# Mutational analysis of a nanobody against a *Colwellia* ribosomal subunit interface protein

Target, the ribosomal subunit interface protein from *Colwellia* (possibly one domain of it): MMVTTTFRHKTQDYQLKSYVNKIVENLTFYTDLINCIQVTFETDSCRKGNAKYGCHISIHLLGKKNIDIKVISNYARDAFDLAFNQLSNRLKNSVRHKKIADHS

Starting nanobody, numbered sequentially along the chain: QVQLVESGGGLVQAGGTLKLSCAASGSSIIKYKMAWYRQAPGKQRELVASILFEIFIKYADSVKGRFTISKDNAENTLYLRMNSLKPEDTAVYYCKATDYSREPDVDYWGQGTQVTVSS

Predicted structure:
Amino acid sequence: MMVTTTFRHKTQDYQLKSYVNKIVENLTFYTDLINCIQVTFETDSCRKGNAKYGCHISIHLLGKKNIDIKVISNYARDAFDLAFNQLSNRLKNSVRHKKIADHS
Amino acid sequence: QVQLVESGGGLVQAGGTLKLSCAASGSSIIKYKMAWYRQAPGKQRELVASILFEIFIKYADSVKGRFTISKDNAENTLYLRMNSLKPEDTAVYYCKATDYSREPDVDYWGQGTQVTVSS
Repeated sequence: MMVTTTFRHKTQDYQLKSYVNKIVENLTFYTDLINCIQVTFETDSCRKGNAKYGCHISIHLLGKKNIDIKVISNYARDAFDLAFNQLSNRLKNSVRHKKIADHS
Repeated sequence: QVQLVESGGGLVQAGGTLKLSCAASGSSIIKYKMAWYRQAPGKQRELVASILFEIFIKYADSVKGRFTISKDNAENTLYLRMNSLKPEDTAVYYCKATDYSREPDVDYWGQGTQVTVSS
């Protein structure tokens, strides 16, 4: 499983990158159907100078359509946590169904 | 930063059922690895069950098939449903939250709730 984490428009946040890698690496113990996962962080400036953080998780499943999840939040960590929670719910159904098929 | 309060402990006869709750405040439980631990008198504190997000669930071998960990993110509450209770399950049960975004990882503990199983 290949993992990439990208920070657009901002200096890299190495603590956040390390956290993301810790969480995403758990997927290797859950399933072997994931080809790659891309996590992208970006900021969106608003008129008042307050930034919001976007997290896009793109997951490439073997033999299936990609899953793409985007969440915007006041903090980048929270955007990731919410996005990964949604991904986790989507994977629960796909992994169980796909895992039975992979015995073939 | 998160505060944890356990409830639902008590005295129950062997074979009985109990549901523990851990109410969290100050932060959302989505961001933590949530766990139940227990400590019997004279023994070390041991992991009972843990949950991270919706899919990474572990149980101690001694409780598999009898205990179920779950959480409700909207209520910010962790649960442990305990079925087919045995005297060996008698312990103080603790709720734990682990924040992996810190280096080193940061643990938060509740105060515990007593579970006593009579024969």

All structures and effects on binding described here are computational predictions, not measurements.

## Step 1. F53W + D99Y

In the binder's CDR2, F53 packs against I23, D81, F84 and N85, spanning two target helices. In CDR3, D99 forms a salt bridge with target R77.

Predicted affinity is much lower, and the starting design remains the running best. No reliable binding pose emerges. Tryptophan may crowd the space between the helices, and tyrosine cannot form the salt bridge, but the two effects cannot be separated.

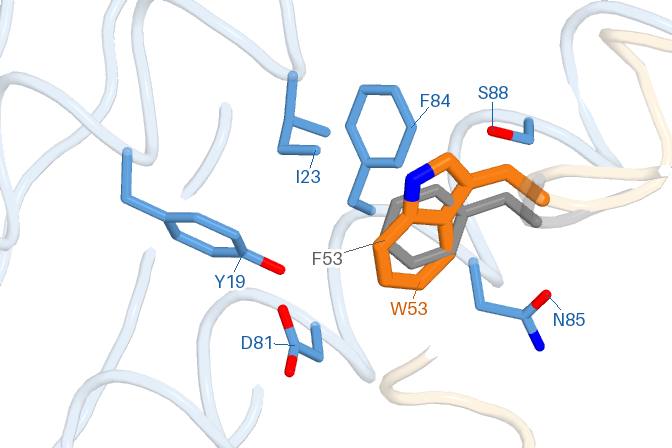
F53W, with the old side chain in gray, the new one in orange, and target residues including I23, D81, F84 and N85 in blue. Only one of the repeated predictions is pictured each time, with dashes for its possible hydrogen bonds; the text counts only contacts that most of the models share.

## Step 2. F56Y + Y100D

Binder F56, in CDR2, lies against target N26, L27 and F84, while Y100, in CDR3, rests on target Y19 and K22.

The pair is discarded, with far lower predicted affinity. The model cannot place this variant with confidence. The added hydroxyl at 56 may be awkward to bury, or the small, charged aspartate at 100 may give up too much packing.

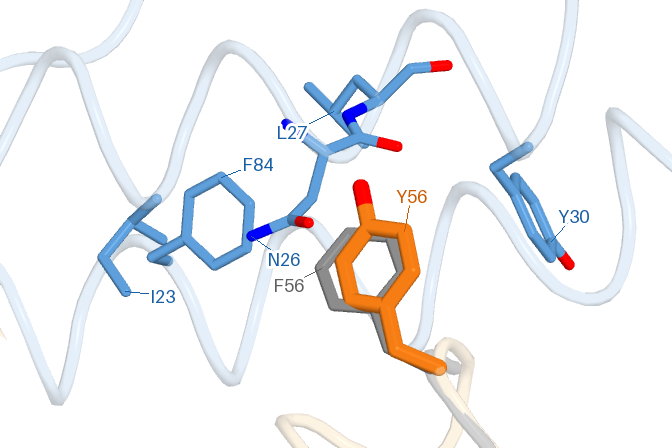
F56Y, overlaid on the earlier design's pose, with target N26, L27, Y30 and F84.

## Step 3. Y100F

This mutation removes only the hydroxyl from binder Y100, the ring that meets target Y19 and K22.

Predicted affinity is essentially unchanged, so tyrosine stays. F100 packs against target K22 and I23 and makes a backbone hydrogen bond with K22. The hydroxyl appears dispensable as long as the ring remains.

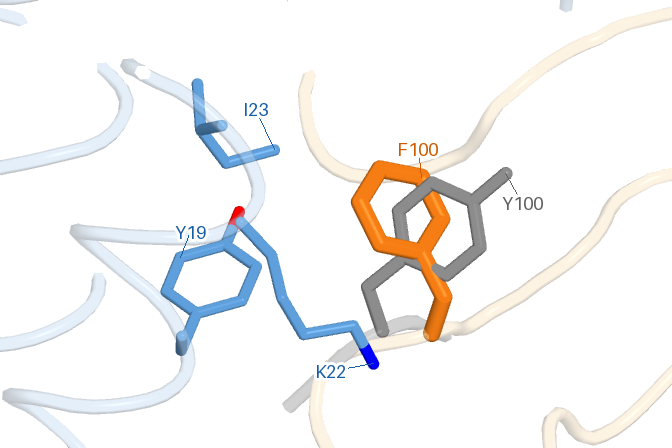
Y100F beside target Y19, K22 and I23.

## Step 4. E54R + S101A

Binder E54, in CDR2, touches target S88 and N89. S101, in CDR3, packs against target Y19 and R77 and hydrogen-bonds to the latter.

Together the mutations give much lower predicted affinity and are dropped. The binding mode becomes uncertain. Arginine at 54 could be repelled by the nearby target K92, and alanine has no hydroxyl to offer R77; either may contribute.

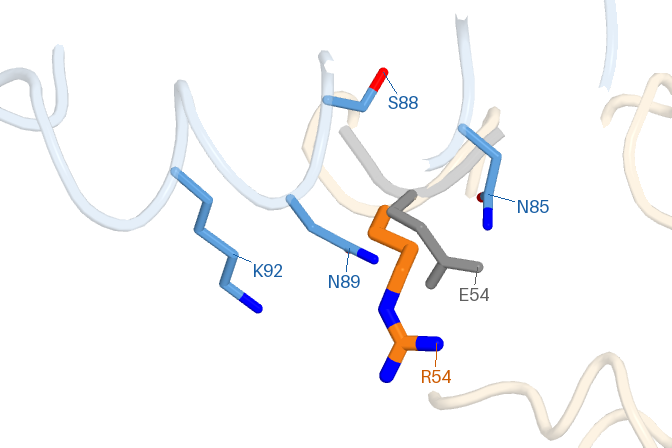
E54R with target N85, S88, N89 and K92.

## Step 5. I55V + F56W

These CDR2 neighbors both contact the target's helices: I55 at Y30, S88 and K92, and F56 at N26, L27 and F84.

Predicted affinity is far lower, leaving the starting design in place. There is no dependable pose to inspect. Shrinking one side chain while enlarging the next plausibly spoils a close fit, though this step cannot apportion the loss.

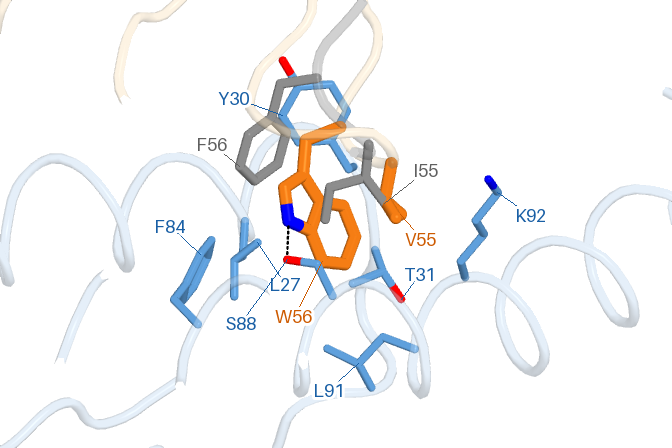
I55V + F56W among target L27, Y30, F84, S88, L91 and K92.

## Step 6. F53P + D105E

Binder F53 contacts target I23, D81, F84 and N85, and D105, in CDR3, is salt-bridged to target K22.

The variant is set aside because its predicted affinity is much lower. It yields no convincing complex. Proline removes the aromatic ring and constrains the backbone, which seems more disruptive than lengthening an acidic side chain, but neither mutation is tested alone.

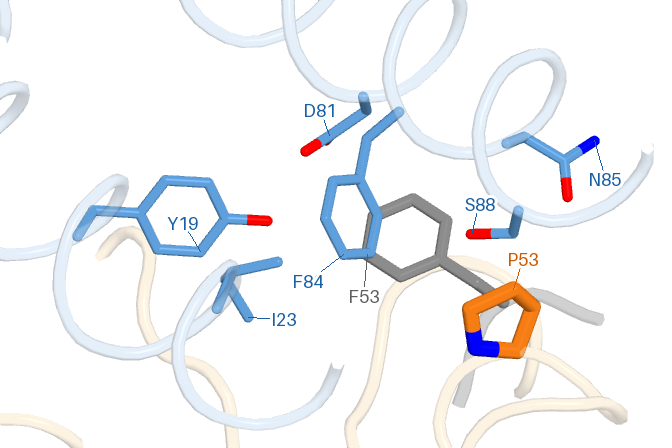
F53P near target I23, D81, F84 and N85.

## Step 7. K31R

Binder K31, in CDR1, engages the target only through a backbone hydrogen bond with R77.

With arginine, predicted affinity is higher, and this variant becomes the running best. R31 forms salt bridges with target D78 and D81 and packs against R77. Its broad guanidinium group can engage both carboxylates, which probably outweighs the cost of approaching the positively charged R77.

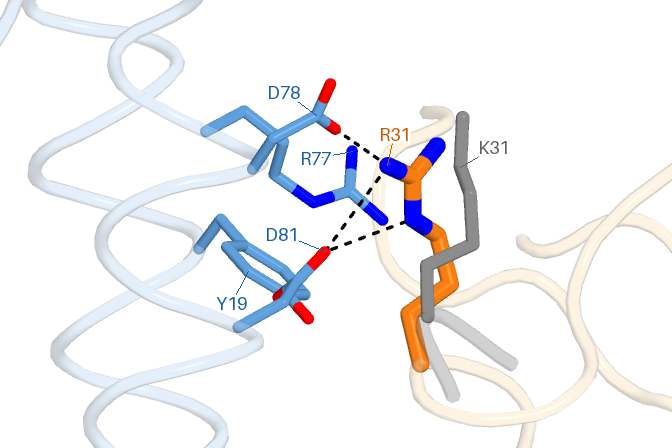
K31R with target Y19, R77, D78 and D81.

## Step 8. F56E

In the running best, the ring of binder F56 touches target N26, L27, Y30 and F84.

Predicted affinity hardly moves, and phenylalanine is retained. E56 packs against target N26, L27 and F29 and hydrogen-bonds to the backbone of T28 and F29. Binder L52 also gains contact with target N26, and binder I55 with target L27. These gains may offset the lost packing on Y30 and F84, suggesting that position 56 need not be aromatic.

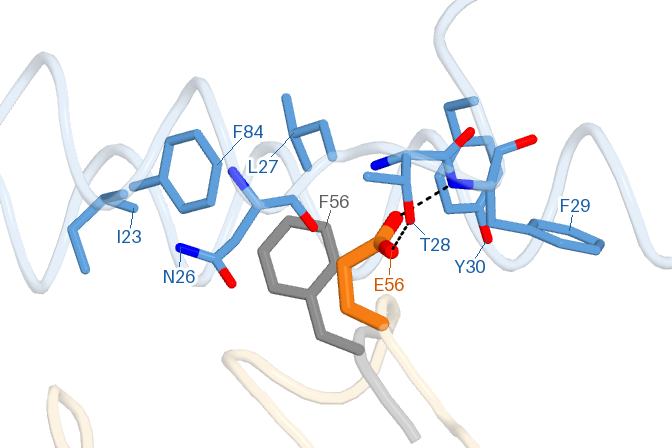
F56E alongside target N26, L27, T28, F29, Y30 and F84.

## Step 9. K33E + F56M

Binder K33, in CDR1, has no persistent contact with the target, whereas F56 packs against target N26, L27, Y30 and F84.

The combination has higher predicted affinity, and both mutations are carried forward. M56 keeps all four partners, and E33 still makes no lasting contact. The interface extends toward the target's C-terminus: binder L47, I55 and I57 now reach target I100, V95 and H97, respectively, although I55 leaves Y30. Flexible methionine may let CDR2 settle differently, or the charge reversal may suit this basic stretch from a distance. Neither mutation can be credited alone.

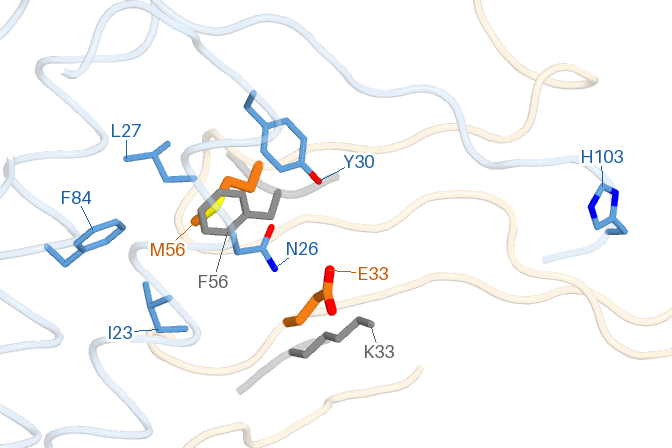
K33E + F56M with target N26, L27, Y30, F84 and H103.

## Step 10. I57L + Y100D

Binder I57, in CDR2, packs on target H97 and pairs backbone to backbone with K98. Binder Y100 covers target Y19, K22 and I23, with a backbone hydrogen bond to K22.

Predicted affinity is much lower, and neither mutation is kept. L57 preserves both interactions. D100 forms a salt bridge with target K22 but loses Y19 and I23. Elsewhere, binder E54 gains a salt bridge to target K92, and binder K58 loses target Y30. The likeliest reading is that new charge pairs cannot replace the ring's packing, although leucine may share the cost.

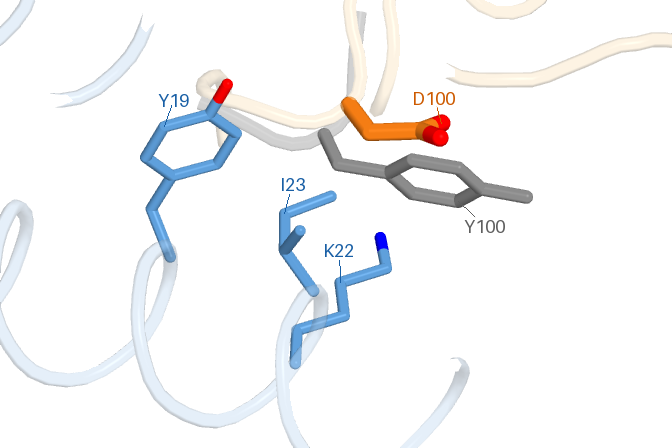
Y100D next to target Y19, K22 and I23.

## Step 11. E54D + K58T

In CDR2, E54 now only grazes target N85, N89 and K92, while K58 packs against target Y30, K98 and I100.

Higher predicted affinity makes this variant the running best. D54 merely brushes N85. T58 keeps the packing on K98 and I100 and hydrogen-bonds to Y30. Binder framework residues D61 and S62 gain backbone hydrogen bonds with target I100 and D102, respectively. Target D102 also exchanges one acidic binder neighbor, D61, for another, E46.

Threonine favors strand conformations and removes a positive charge beside target K98, so it may help the two chains pair. A contribution from E54D cannot be excluded.

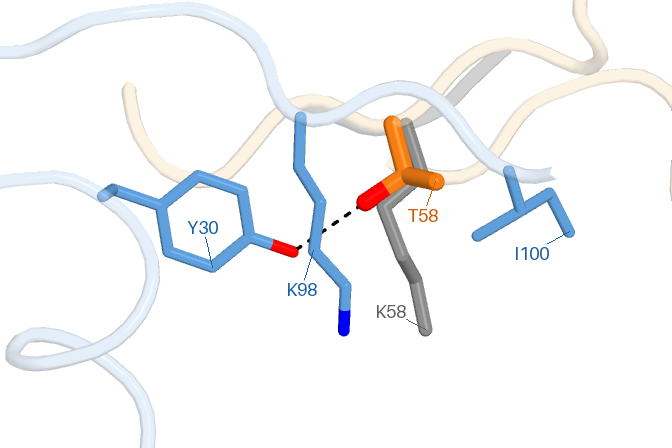
K58T with target Y30, K98 and I100.

## Step 12. R31T + Y100V

Binder R31 forms salt bridges with target D78 and D81 and packs against Y19, R77 and D81. Binder Y100 lies on target Y19, K22 and I23.

This pair has far lower predicted affinity and is not retained. T31 scarcely reaches D81, and V100 scarcely reaches I23. Binder L47 also loses target I100, and binder L52 loses target I23 and N26. Shortening two long side chains at once seems to loosen the wider interface.

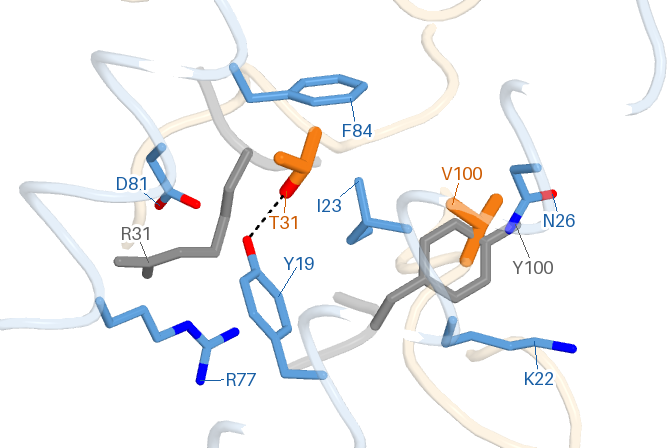
R31T + Y100V with target Y19, K22, I23, R77 and D81.

## Step 13. R31K

Lysine returns to binder position 31, replacing the arginine that bridges target D78 and D81.

Predicted affinity is lower, so arginine stays. K31 makes only a backbone hydrogen bond with target R77. Binder L52 loses contact with target N26, and binder S101 its packing on R77. This mirrors step 7 and suggests that positive charge is insufficient without arginine's reach and hydrogen-bonding geometry.

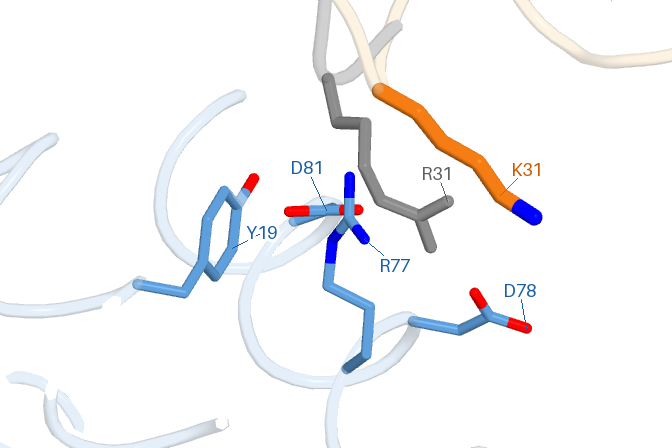
R31K near target Y19, R77, D78 and D81.

## Step 14. F53R + T58V

Binder F53 packs against target I23, D81, F84 and N85 and has a backbone hydrogen bond with S88. Binder T58 hydrogen-bonds to target Y30 and rests on K98 and I100.

The running best stands, as predicted affinity is much lower. The variant has no well-defined pose. Arginine brings a charge to the nonpolar I23 and F84, while valine matches threonine's shape but lacks its hydroxyl. Either could be responsible.

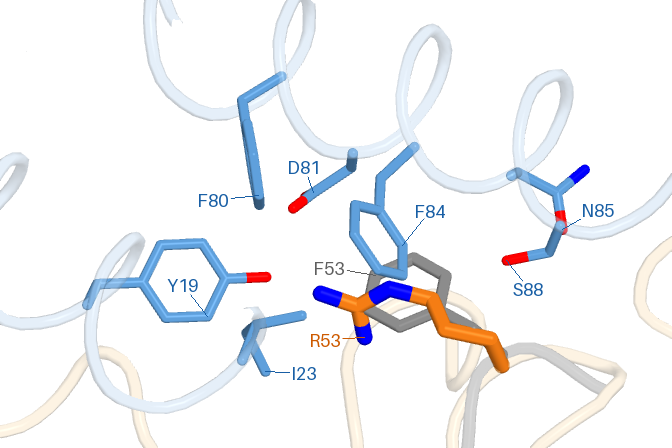
F53R, superimposed on the earlier design's pose, with target I23, D81, F84 and N85.

## Step 15. I29V

Binder I29 lies in CDR1 and makes no sustained contact with the target.

Predicted affinity stays about level, and isoleucine is kept. V29 likewise stays clear of the target, which probably explains why losing a methyl group matters so little here.

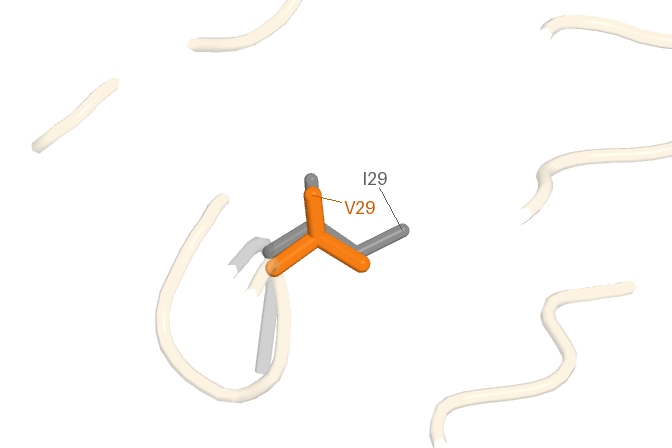
I29V, with no target residue close enough to be drawn.

## Step 16. I55V

The same substitution is made at binder I55, which packs against target S88, L91, K92 and V95 at the end of a helix.

Predicted affinity is much lower, and isoleucine remains. No trustworthy pose is found. Since this is the only mutation, the missing methyl group probably completes a tight hydrophobic fit. I55V may therefore also account for step 5, leaving the effect of F56W unknown.

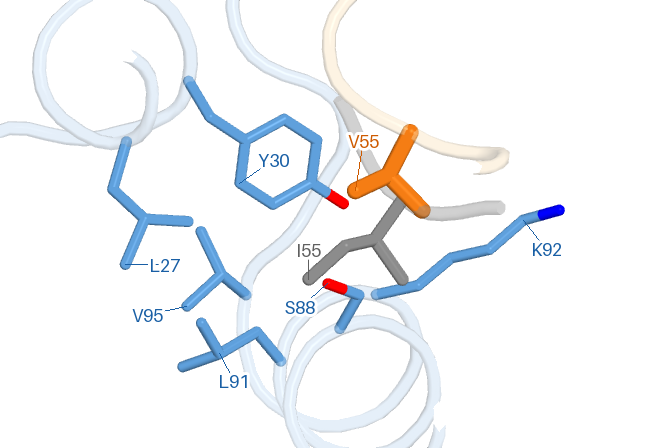
I55V among target S88, L91, K92 and V95.

## Step 17. R31T + Y100Q

These mutations replace the binder arginine paired with target D78 and D81 and the tyrosine lying on target Y19, K22 and I23.

The result is a far lower predicted affinity, and the pair is discarded. T31 only packs on D81, and Q100 only hydrogen-bonds to K22. Binder L47 and L52 lose the same contacts as in step 12. One polar contact seems a poor substitute for a ring and two salt bridges, though the mutations' separate costs are unknown.

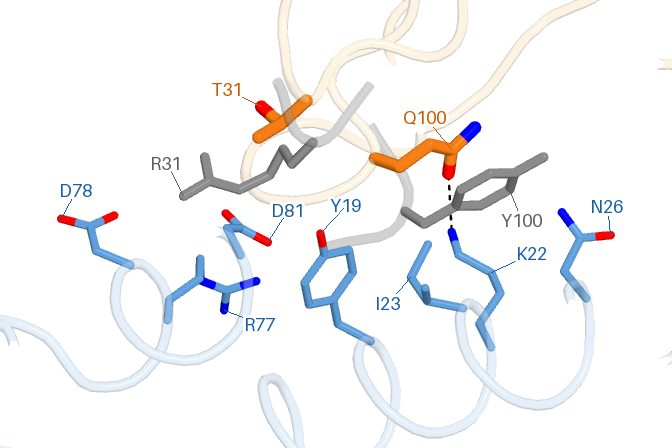
R31T + Y100Q with target Y19, K22, I23, D78 and D81.

## The best design and what the target favors

The best design overall comes from step 11 and carries K31R + K33E + E54D + F56M + K58T. Its interface is modelled with confidence, and its predicted affinity is much higher than that of the starting nanobody.

Final sequence: QVQLVESGGGLVQAGGTLKLSCAASGSSIIRYEMAWYRQAPGKQRELVASILFDIMITYADSVKGRFTISKDNAENTLYLRMNSLKPEDTAVYYCKATDYSREPDVDYWGQGTQVTVSS

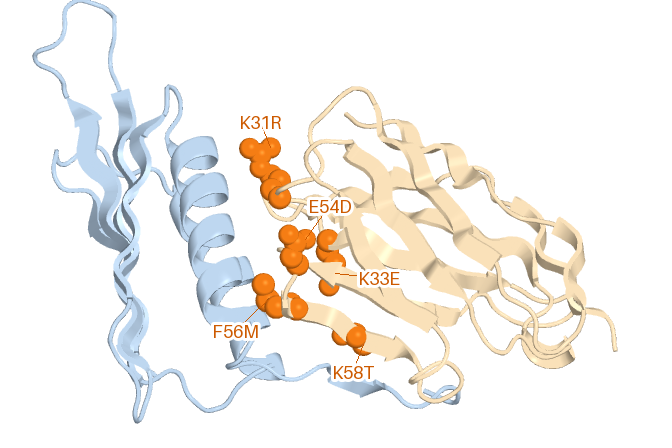
The final complex, with the target in pale blue, the binder in pale orange and the side chains that differ from the start as orange spheres.

The predictions favor a close hydrophobic fit between CDR2 and the target's helices. Single mutations give the firmest evidence: binder position 55 favors isoleucine over valine against target L91 and V95, and position 31 favors arginine over lysine against target D78 and D81. Binder position 100 accepts either tyrosine or phenylalanine beside target K22 and I23.

Paired mutations give more tentative support for phenylalanine at binder position 53, facing target I23 and F84, and for methionine at 56, although 56 also tolerates glutamate. Threonine at binder position 58 suits target Y30, within a stretch from 57 to 62 that hydrogen-bonds to target K98, I100 and D102. Acidic binder residues E103 and D105 complement target K22.

The predictions argue against trimming binder I55, replacing R31 or F53, or exchanging the ring at 100 for a smaller or polar side chain, even one that gains a salt bridge or hydrogen bond.